User: My target is a bacterial zinc ribbon domain-containing protein: MMKTCAYCSEILDDSVMECPKCGRSMFIQTRTKAPSAGVSLKEDMALPKRTLSDLHLDILELLSEQRDFVNASQFIMSLPLENESQAQTAVMAIEEMVGAGLIEVKGRSKIRISPKGKETYDREKDLVGPE

My starting binder is this nanobody: QVQLQESGGGSVQAGGSLKLSCAASGRIYFINDMGWFRQAPGQDREFVATIFLFGGADYADSVKGRFTISRDNAKNTGYLQMNSLKPEDTAVYYCAAEVFGDPRSNRSYTYWGQGTQVTVSS

The two are predicted to dock like this:
Amino acid sequence: MMKTCAYCSEILDDSVMECPKCGRSMFIQTRTKAPSAGVSLKEDMALPKRTLSDLHLDILELLSEQRDFVNASQFIMSLPLENESQAQTAVMAIEEMVGAGLIEVKGRSKIRISPKGKETYDREKDLVGPE
Amino acid sequence: QVQLQESGGGSVQAGGSLKLSCAASGRIYFINDMGWFRQAPGQDREFVATIFLFGGADYADSVKGRFTISRDNAKNTGYLQMNSLKPEDTAVYYCAAEVFGDPRSNRSYTYWGQGTQVTVSS
């Protein structure tokens, strides 16, 4: 199986976690054994408690490493996904974050982490994940 | 390697409604932008609507207000709700996916379905 690097468009084997051409990591590391898909981003937390799943945070981390907007389809296809179900979970996570203002969309096909998304990532990256 | 399959076509009287579906299958992880086009006999294929992966939809003026495009990303399926149908809406409706360029141009789509017939009687 082959994928395209979201940063430089190099064609890669699906197992590759770091692009050999540009040196950028496609999916750095999962933080948990099982992601919390479908986490509500509307919940207001009174304590310094993590509201984003590991998948949400990993996506934001990868987007924060971009200098500018990236093609959404190429970005999603560059993630180290094993099957269609995981790809749909990633699409839904991005969709949730677009709705919450954490990811910006330019035109019809490009995405970037927003200033709110970067602030949220920085605040939550070291917190204990939701149960 | 993507296959698109339309369903939901048929015959209705003017003023009626139909809902078309476009299911994607094959070796894909998801569908990016999806569009609907239609072609009446003896005419060119005409843009109907496009829905974008992460928001927004665009409609031809002739269907705006009557048709609604939507999608369910978890199912890789798009939908076209057609209300207040008119005889001039009679056509074969084609689903298209994977846009490079202007989504109103049929030349900008990589994958196409086989089409589903919609017939609207006076």
């Amino acid at each position: 199986m082959m994928k395209t690097c979201a940063y430089c468009s190099e064609i890669l084997d699906d197992s590759v976690m770091e692009c050999p051409k540009c040196g950028r990591s496609m999916f750095i590391q999962t933080r948990t054994k099982a992601p919390s898909a479908g986490v509500s981003l509307k919940e207001d937390m009174a304590l310094p408690k993590r509201t984003l799943s590991d998948l949400h945070l990993d996506i934001l981390e990868l987007l924060s490493e971009q200098r500018d907007f990236v093609n959404a389809s190429q970005f999603i296809m560059s993630l180290p996904l094993e099957n269609e179900s995981q790809a749909q979970t990633a699409v839904m996570a991005i969709e949730e974050m677009v709705g919450a203002g954490l990811i910006e969309v330019k035109g019809r096909s490009k995405i970037r982490i927003s200033p709110k998304g970067k602030e949220t990532y920085d605040r939550e990256k070291d917190l204990v994940g939701p149960e | 390697q993507v296959q698109l399959q339309e369903s939901g076509g048929g015959s209705v009287q003017a003023g009626g409604s139909l809902k078309l579906s476009c299911a994607a299958s094959g070796r894909i992880y998801f569908i990016n932008d999806m569009g609907w086009f239609r072609q009446a006999p003896g005419q060119d294929r005409e843009f109907v609507a496009t829905i974008f992966l992460f928001g927004g939809a665009d409609y031809a003026d002739s269907v705006k207000g009557r048709f609604t495009i939507s999608r369910d990303n978890a199912k890789n399926t798009g939908y076209l709700q057609m209300n207040s149908l008119k005889p001039e809406d009679t056509a074969v409706y084609y689903c298209a996916a994977e846009v490079f360029g202007d989504p109103r141009s049929n030349r900008s789509y990589t994958y196409w379905g086989q089409g589903t017939q919609v017939t609207v009687s006076s």

How does it sit on the target?

Model: All structures and binding effects here are computed, not measured. Numbering runs sequentially along each chain, without an antibody scheme.

In the binder's CDR1, Tyr29 lies against target Met77, Asn83 and Ala87, and Phe30 against Ser73, Ile76, Met77 and Val91. In CDR2, Phe54 occupies a largely hydrophobic patch of target Ala72, Ile76, Val91, Ile94, Glu95 and Ile111. Binder Phe52, Gly101 and Pro103 meet Arg108 on a target loop, and the framework adds further contacts. This is our baseline until a mutant improves on it.

User: I'm considering tyrosine 29 to histidine, phenylalanine 52 to lysine and leucine 53 to tyrosine. Is that mutant better or worse?

Model: Far worse; predicted binding drops. No reliable pose emerges, so the new contacts are unknown. Lysine would put a positive charge where a ring lay against target Arg108, a plausible penalty, but the edits can't be separated.

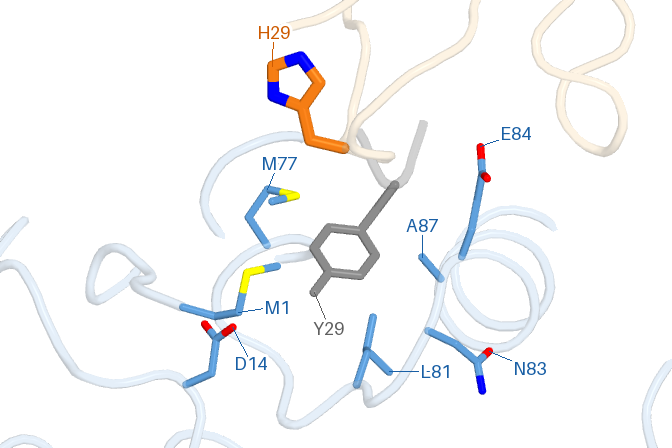
Tyrosine 29 to histidine, overlaid on the baseline pose near target Met77, Asn83 and Ala87, with the old side chain gray, the new orange and target residues blue. In every panel, a dashed line is a polar contact in that particular model; the description keeps to bonds found in a majority of the models.

User: Rate phenylalanine 52 to tyrosine as positive, negative or null.

Model: Strongly positive for predicted affinity. The ring still rests on target Arg108 and now reaches Gly107. Binder Leu53 gains a backbone hydrogen bond to target Ser109, and binder Arg27 a salt bridge to target Glu84. A ring with a polar tip probably suits this loop. This mutant becomes the baseline.

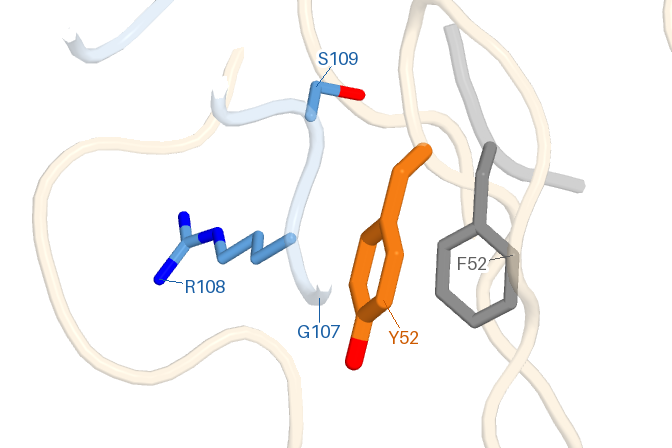
Phenylalanine 52 to tyrosine, beside target Gly107, Arg108 and Ser109.

User: Do isoleucine 28 to tyrosine, asparagine 32 to glutamine and leucine 53 to phenylalanine enhance predicted binding?

Model: No, they are predicted to reduce it. Binder Ile28 only grazed target Glu84, whereas Tyr28 spreads over that region. Binder Phe53 adds packing around target Ile76 and Val91, while the glutamine stays peripheral. But the pose shifts and binder Arg27 loses its salt bridge, so the added bulk may cost more than it gains.

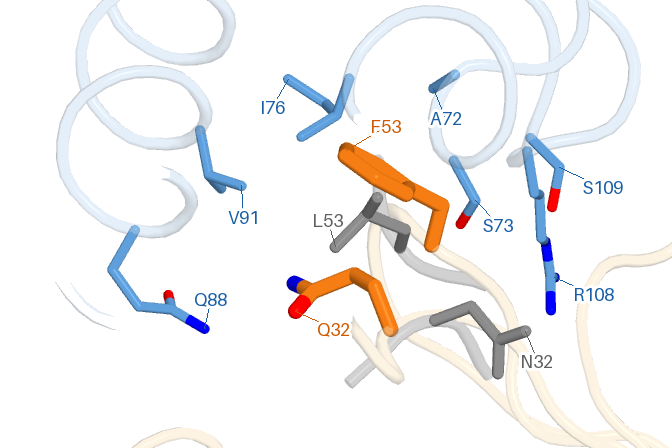
Leucine 53 to phenylalanine and asparagine 32 to glutamine, near target Ser73, Ile76, Val91 and Ser109.

User: So if I introduce isoleucine 28 to valine, asparagine 32 to arginine and valine 99 to isoleucine, does modelled binding go down?

Model: Yes, it is predicted to drop sharply. Light contacts become a backbone hydrogen bond from binder Val28 to target Glu84 and packing of binder Arg32 against target Ser73, while position 99 stops brushing target Arg108. Losing the salt bridges from binder Arg27 and Asp33 to target Glu84 and Arg108 may outweigh those gains.

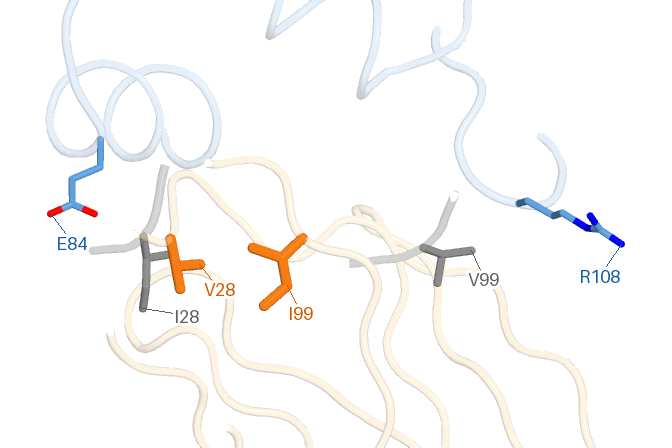
Isoleucine 28 to valine and valine 99 to isoleucine, with target Glu84 and Arg108.

User: Verdict on tyrosine 52 to asparagine, phenylalanine 54 to valine and glycine 101 to alanine?

Model: Highly detrimental, by prediction. The pose moves, binder positions 52 and 101 let go of target Arg108, and position 54 leaves the hydrophobic patch. The smaller replacements for the rings probably cannot reach their partners.

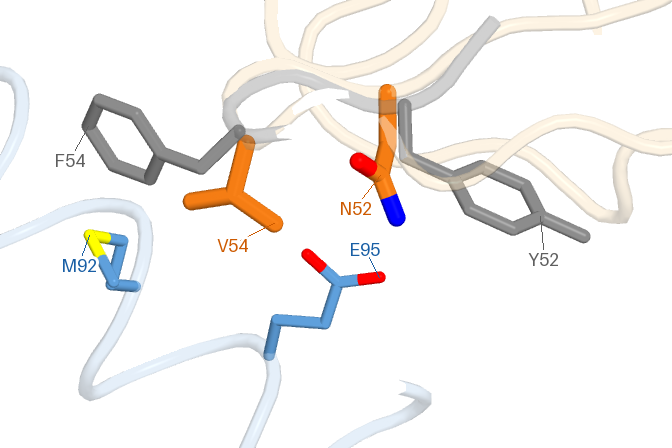
Phenylalanine 54 to valine and tyrosine 52 to asparagine, with the old binder overlaid on the new pose near target Met92 and Glu95.

User: I might order asparagine 32 to threonine, leucine 53 to phenylalanine and phenylalanine 54 to tryptophan. Better or worse than the baseline?

Model: Much worse in predicted binding, with no dependable pose. Binder Phe54 fits among target Ala72, Val91 and Ile94, where tryptophan may be too large, though the other edits could contribute.

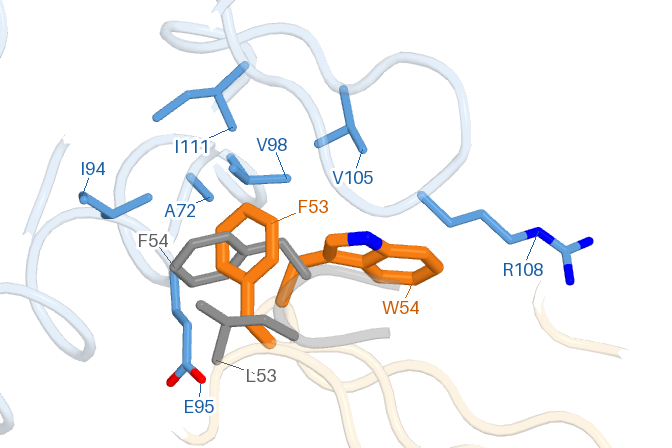
Phenylalanine 54 to tryptophan and leucine 53 to phenylalanine, near target Ala72, Ile94 and Val105.

User: How would you rate tyrosine 29 to valine, asparagine 32 to arginine and phenylalanine 54 to tyrosine?

Model: Strongly negative, the prediction says. The edits alter both the packing on target Asn83, Glu84 and Ala87 and the ring in the hydrophobic patch. With the binder's placement uncertain, contacts can't identify the cause.

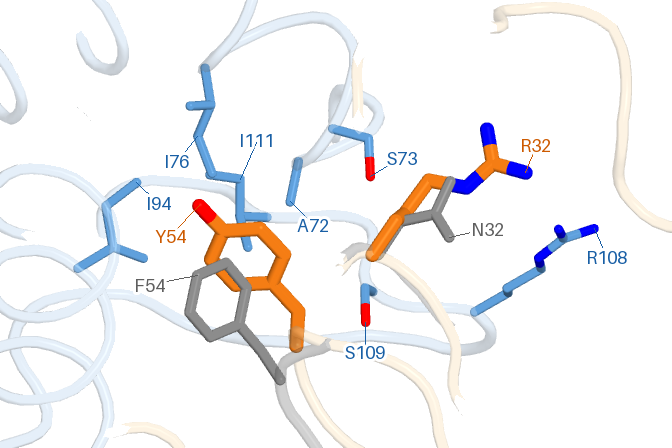
Phenylalanine 54 to tyrosine and asparagine 32 to arginine, overlaid on the baseline pose near target Ala72, Ser73 and Ile94.

User: Does combining phenylalanine 54 to tyrosine, phenylalanine 100 to tyrosine and aspartate 102 to serine help?

Model: Yes, it enhances predicted binding. Binder Tyr54 keeps much of the old packing and hydrogen-bonds to the backbone of target Val91. Binder positions 100 and 102 had no lasting contact; now Tyr100 hydrogen-bonds to target Ser73 and lies against Met77, which the new serine skims. The pose shifts, and binder Arg27 loses its salt bridge. Hydroxyls finding partners probably help, though no edit is isolated. All three enter the baseline.

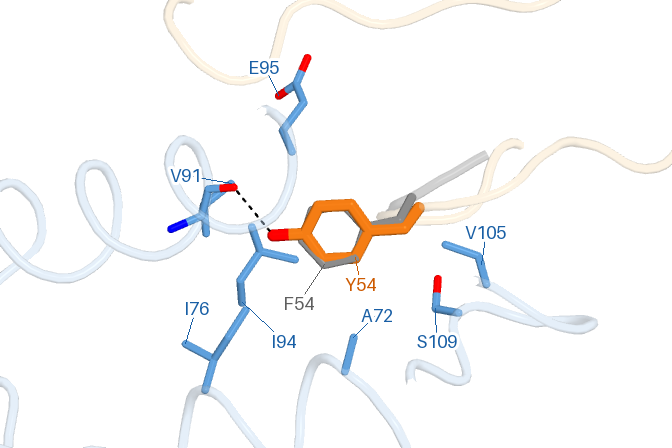
Phenylalanine 54 to tyrosine, among target Ala72, Val91, Ile94 and Glu95.

User: With leucine 53 to valine, tyrosine 54 to tryptophan and asparagine 106 to glutamine, does computed binding fall?

Model: Yes, a steep fall is predicted, without a trustworthy pose. Tryptophan lacks the hydroxyl that likely bonds to target Val91, and its bulk may disturb the nearby backbone bonds to target Ser109. The other edits may share the blame.

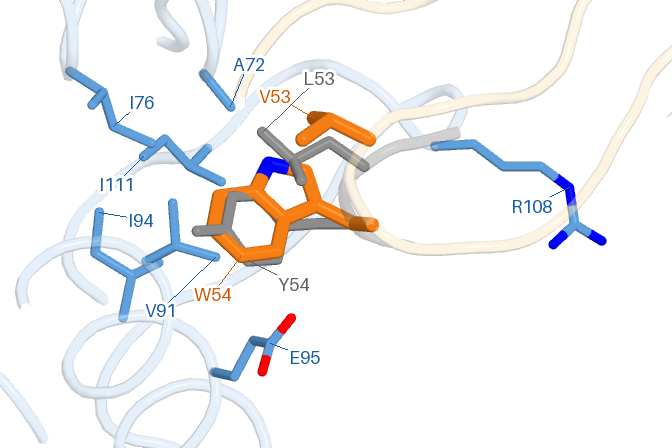
Tyrosine 54 to tryptophan and leucine 53 to valine, near target Ile76, Val91 and Ile94.

User: Your verdict on phenylalanine 30 to tryptophan, tyrosine 52 to alanine and asparagine 106 to aspartate?

Model: Predicted to be very detrimental, with no clear placement. Alanine removes the side chain that packs and hydrogen-bonds with target Arg108, and tryptophan may crowd target Ile76 and Met77. Any of the edits could be responsible.

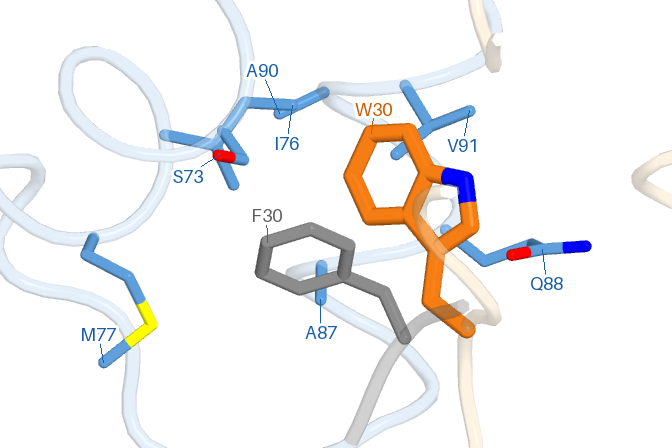
Phenylalanine 30 to tryptophan, overlaid on the baseline pose near target Ser73, Ile76 and Met77.

User: Would tyrosine 29 to arginine, leucine 53 to threonine and tyrosine 100 to leucine be a better or worse mutant to order?

Model: Far worse; expected binding drops, and the pose is unresolved. Leucine cannot reproduce binder Tyr100's hydrogen bond to target Ser73, and arginine may suit target Met77 and Ala87 less well than a ring does.

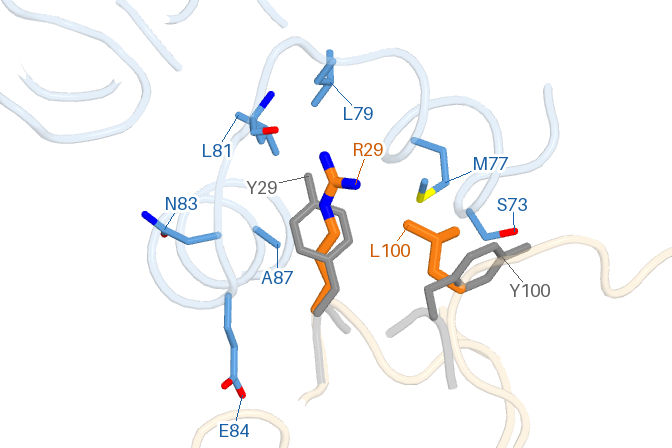
Tyrosine 29 to arginine and tyrosine 100 to leucine, overlaid on the baseline pose near target Ser73, Met77 and Ala87.

User: Positive, negative or null for tyrosine 29 to isoleucine, tyrosine 54 to threonine and tyrosine 100 to glutamate?

Model: Strongly negative for computed affinity, with no reliable pose. Removing rings from the target's Ala87 region, Ile94 patch and Ser73 surface together probably sacrifices too much packing and hydrogen bonding.

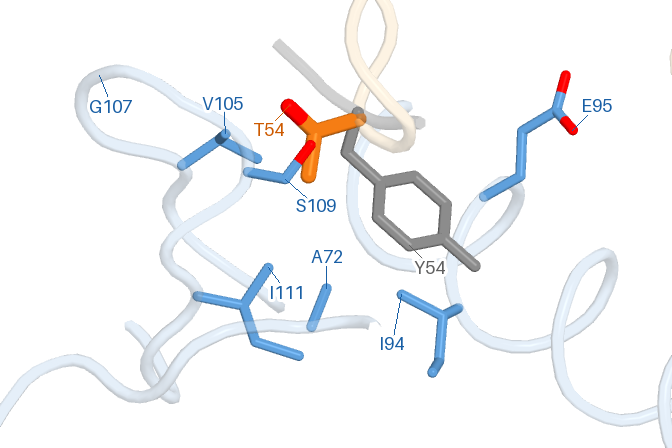
Tyrosine 54 to threonine, overlaid on the baseline pose near target Ala72, Ile94 and Val105.

User: Do phenylalanine 30 to isoleucine, leucine 53 to phenylalanine and proline 103 to alanine improve things?

Model: No, they greatly reduce predicted binding. In the baseline, binder Phe30 covers target Ile76 and Met77, and binder Pro103 touches target Glu82. Smaller residues may weaken both contacts, but the new pose is too uncertain to tell.

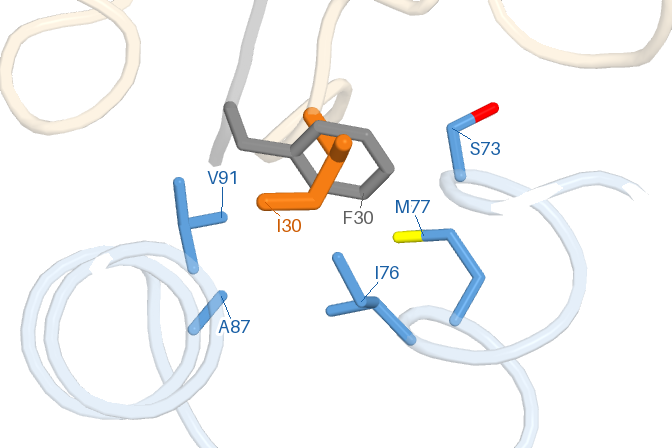
Phenylalanine 30 to isoleucine, near target Ile76, Met77 and Val91.

User: If I introduce just tyrosine 29 to leucine, does modelled binding go down?

Model: No, it is predicted to hold about steady. Leucine covers the same target Met77, Asn83 and Ala87, suggesting this packing needs no ring. Binder Asn76 loses its hydrogen bond to target Glu84 at little apparent cost. The baseline keeps Tyr29.

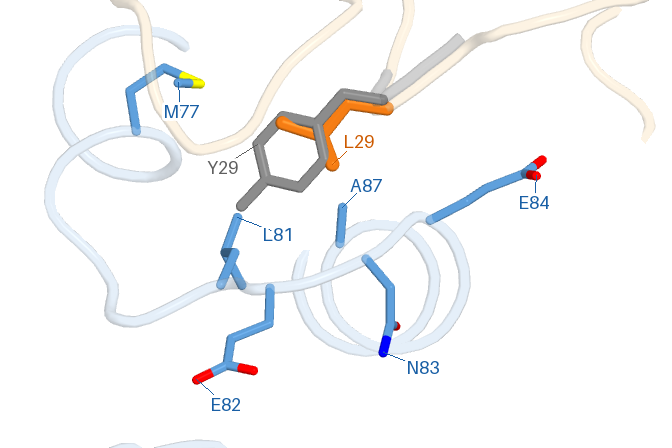
Tyrosine 29 to leucine, beside target Met77, Asn83 and Ala87.

User: Verdict on asparagine 106 to proline?

Model: Severely detrimental in the prediction, leaving no credible pose. Binder Asn106 only brushes target Met77, so contacts don't explain it. Proline restricts the backbone and removes its amide hydrogen, which may distort CDR3.

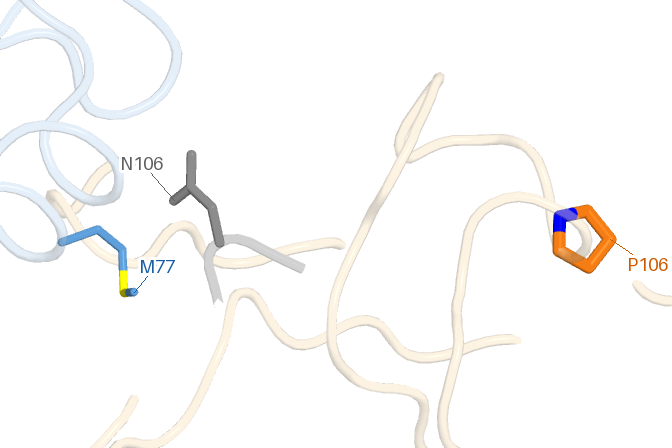
Asparagine 106 to proline, overlaid on the baseline pose near target Met77.

User: I'm weighing glycine 101 to threonine, serine 105 to aspartate and serine 108 to proline. Better or worse?

Model: Better; predicted binding improves. Before and after, binder positions 101 and 108 make no stable contact, and 105 only grazes target Met77. Binder Asn76 even loses its bond to target Glu84. Contacts don't explain the gain, though threonine and proline might stiffen CDR3 in a useful shape. These edits join the baseline.

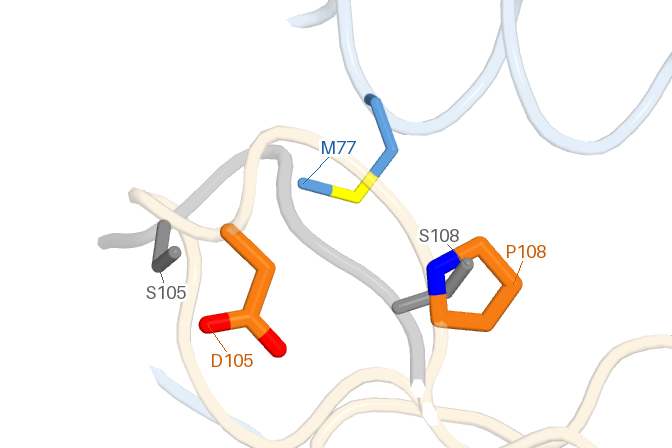
Serine 105 to aspartate and serine 108 to proline, with target Met77.

User: Which design is best overall?

Model: That mutant, predicted to bind far better than the start: QVQLQESGGGSVQAGGSLKLSCAASGRIYFINDMGWFRQAPGQDREFVATIYLYGGADYADSVKGRFTISRDNAKNTGYLQMNSLKPEDTAVYYCAAEVYTSPRDNRPYTYWGQGTQVTVSS

It carries the new Tyr52, Tyr54, Tyr100, Thr101, Ser102, Asp105 and Pro108.

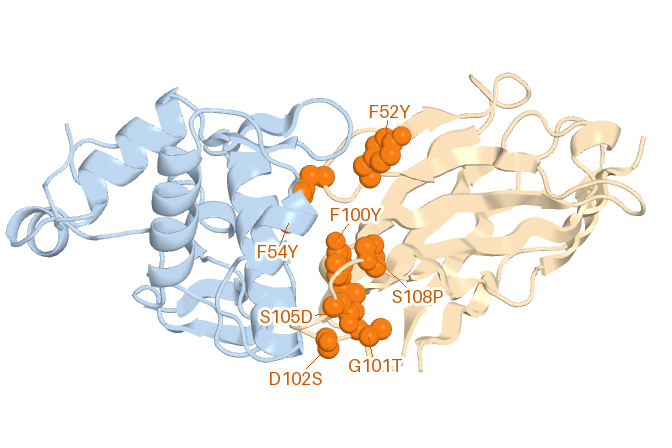
The final complex, with the target pale blue, the binder pale orange and side chains that differ from the start as orange spheres.

User: What does this target want from a binder?

Model: The predictions favor rings that both pack and hydrogen-bond: binder Tyr52 on target Arg108, binder Tyr54 in the patch around target Val91 and Ile94, and binder Tyr100 at target Ser73 and Met77. Only Tyr52's benefit is shown alone. Binder Phe30 supplies hydrophobic packing, as does either tyrosine or leucine at 29. In support, the backbone of binder Leu53 and Tyr54 bonds to target Ser109, binder Asp58 pairs with target Arg108, and framework Asn73 and Ala74 hold the target helix around Val91.

The predictions disfavor proline at binder position 106. Less certainly, because these edits come only in combinations, they also disfavor replacing binder Phe30 or Leu53, removing the rings at 52 or 100, and putting tryptophan or a small residue at 54.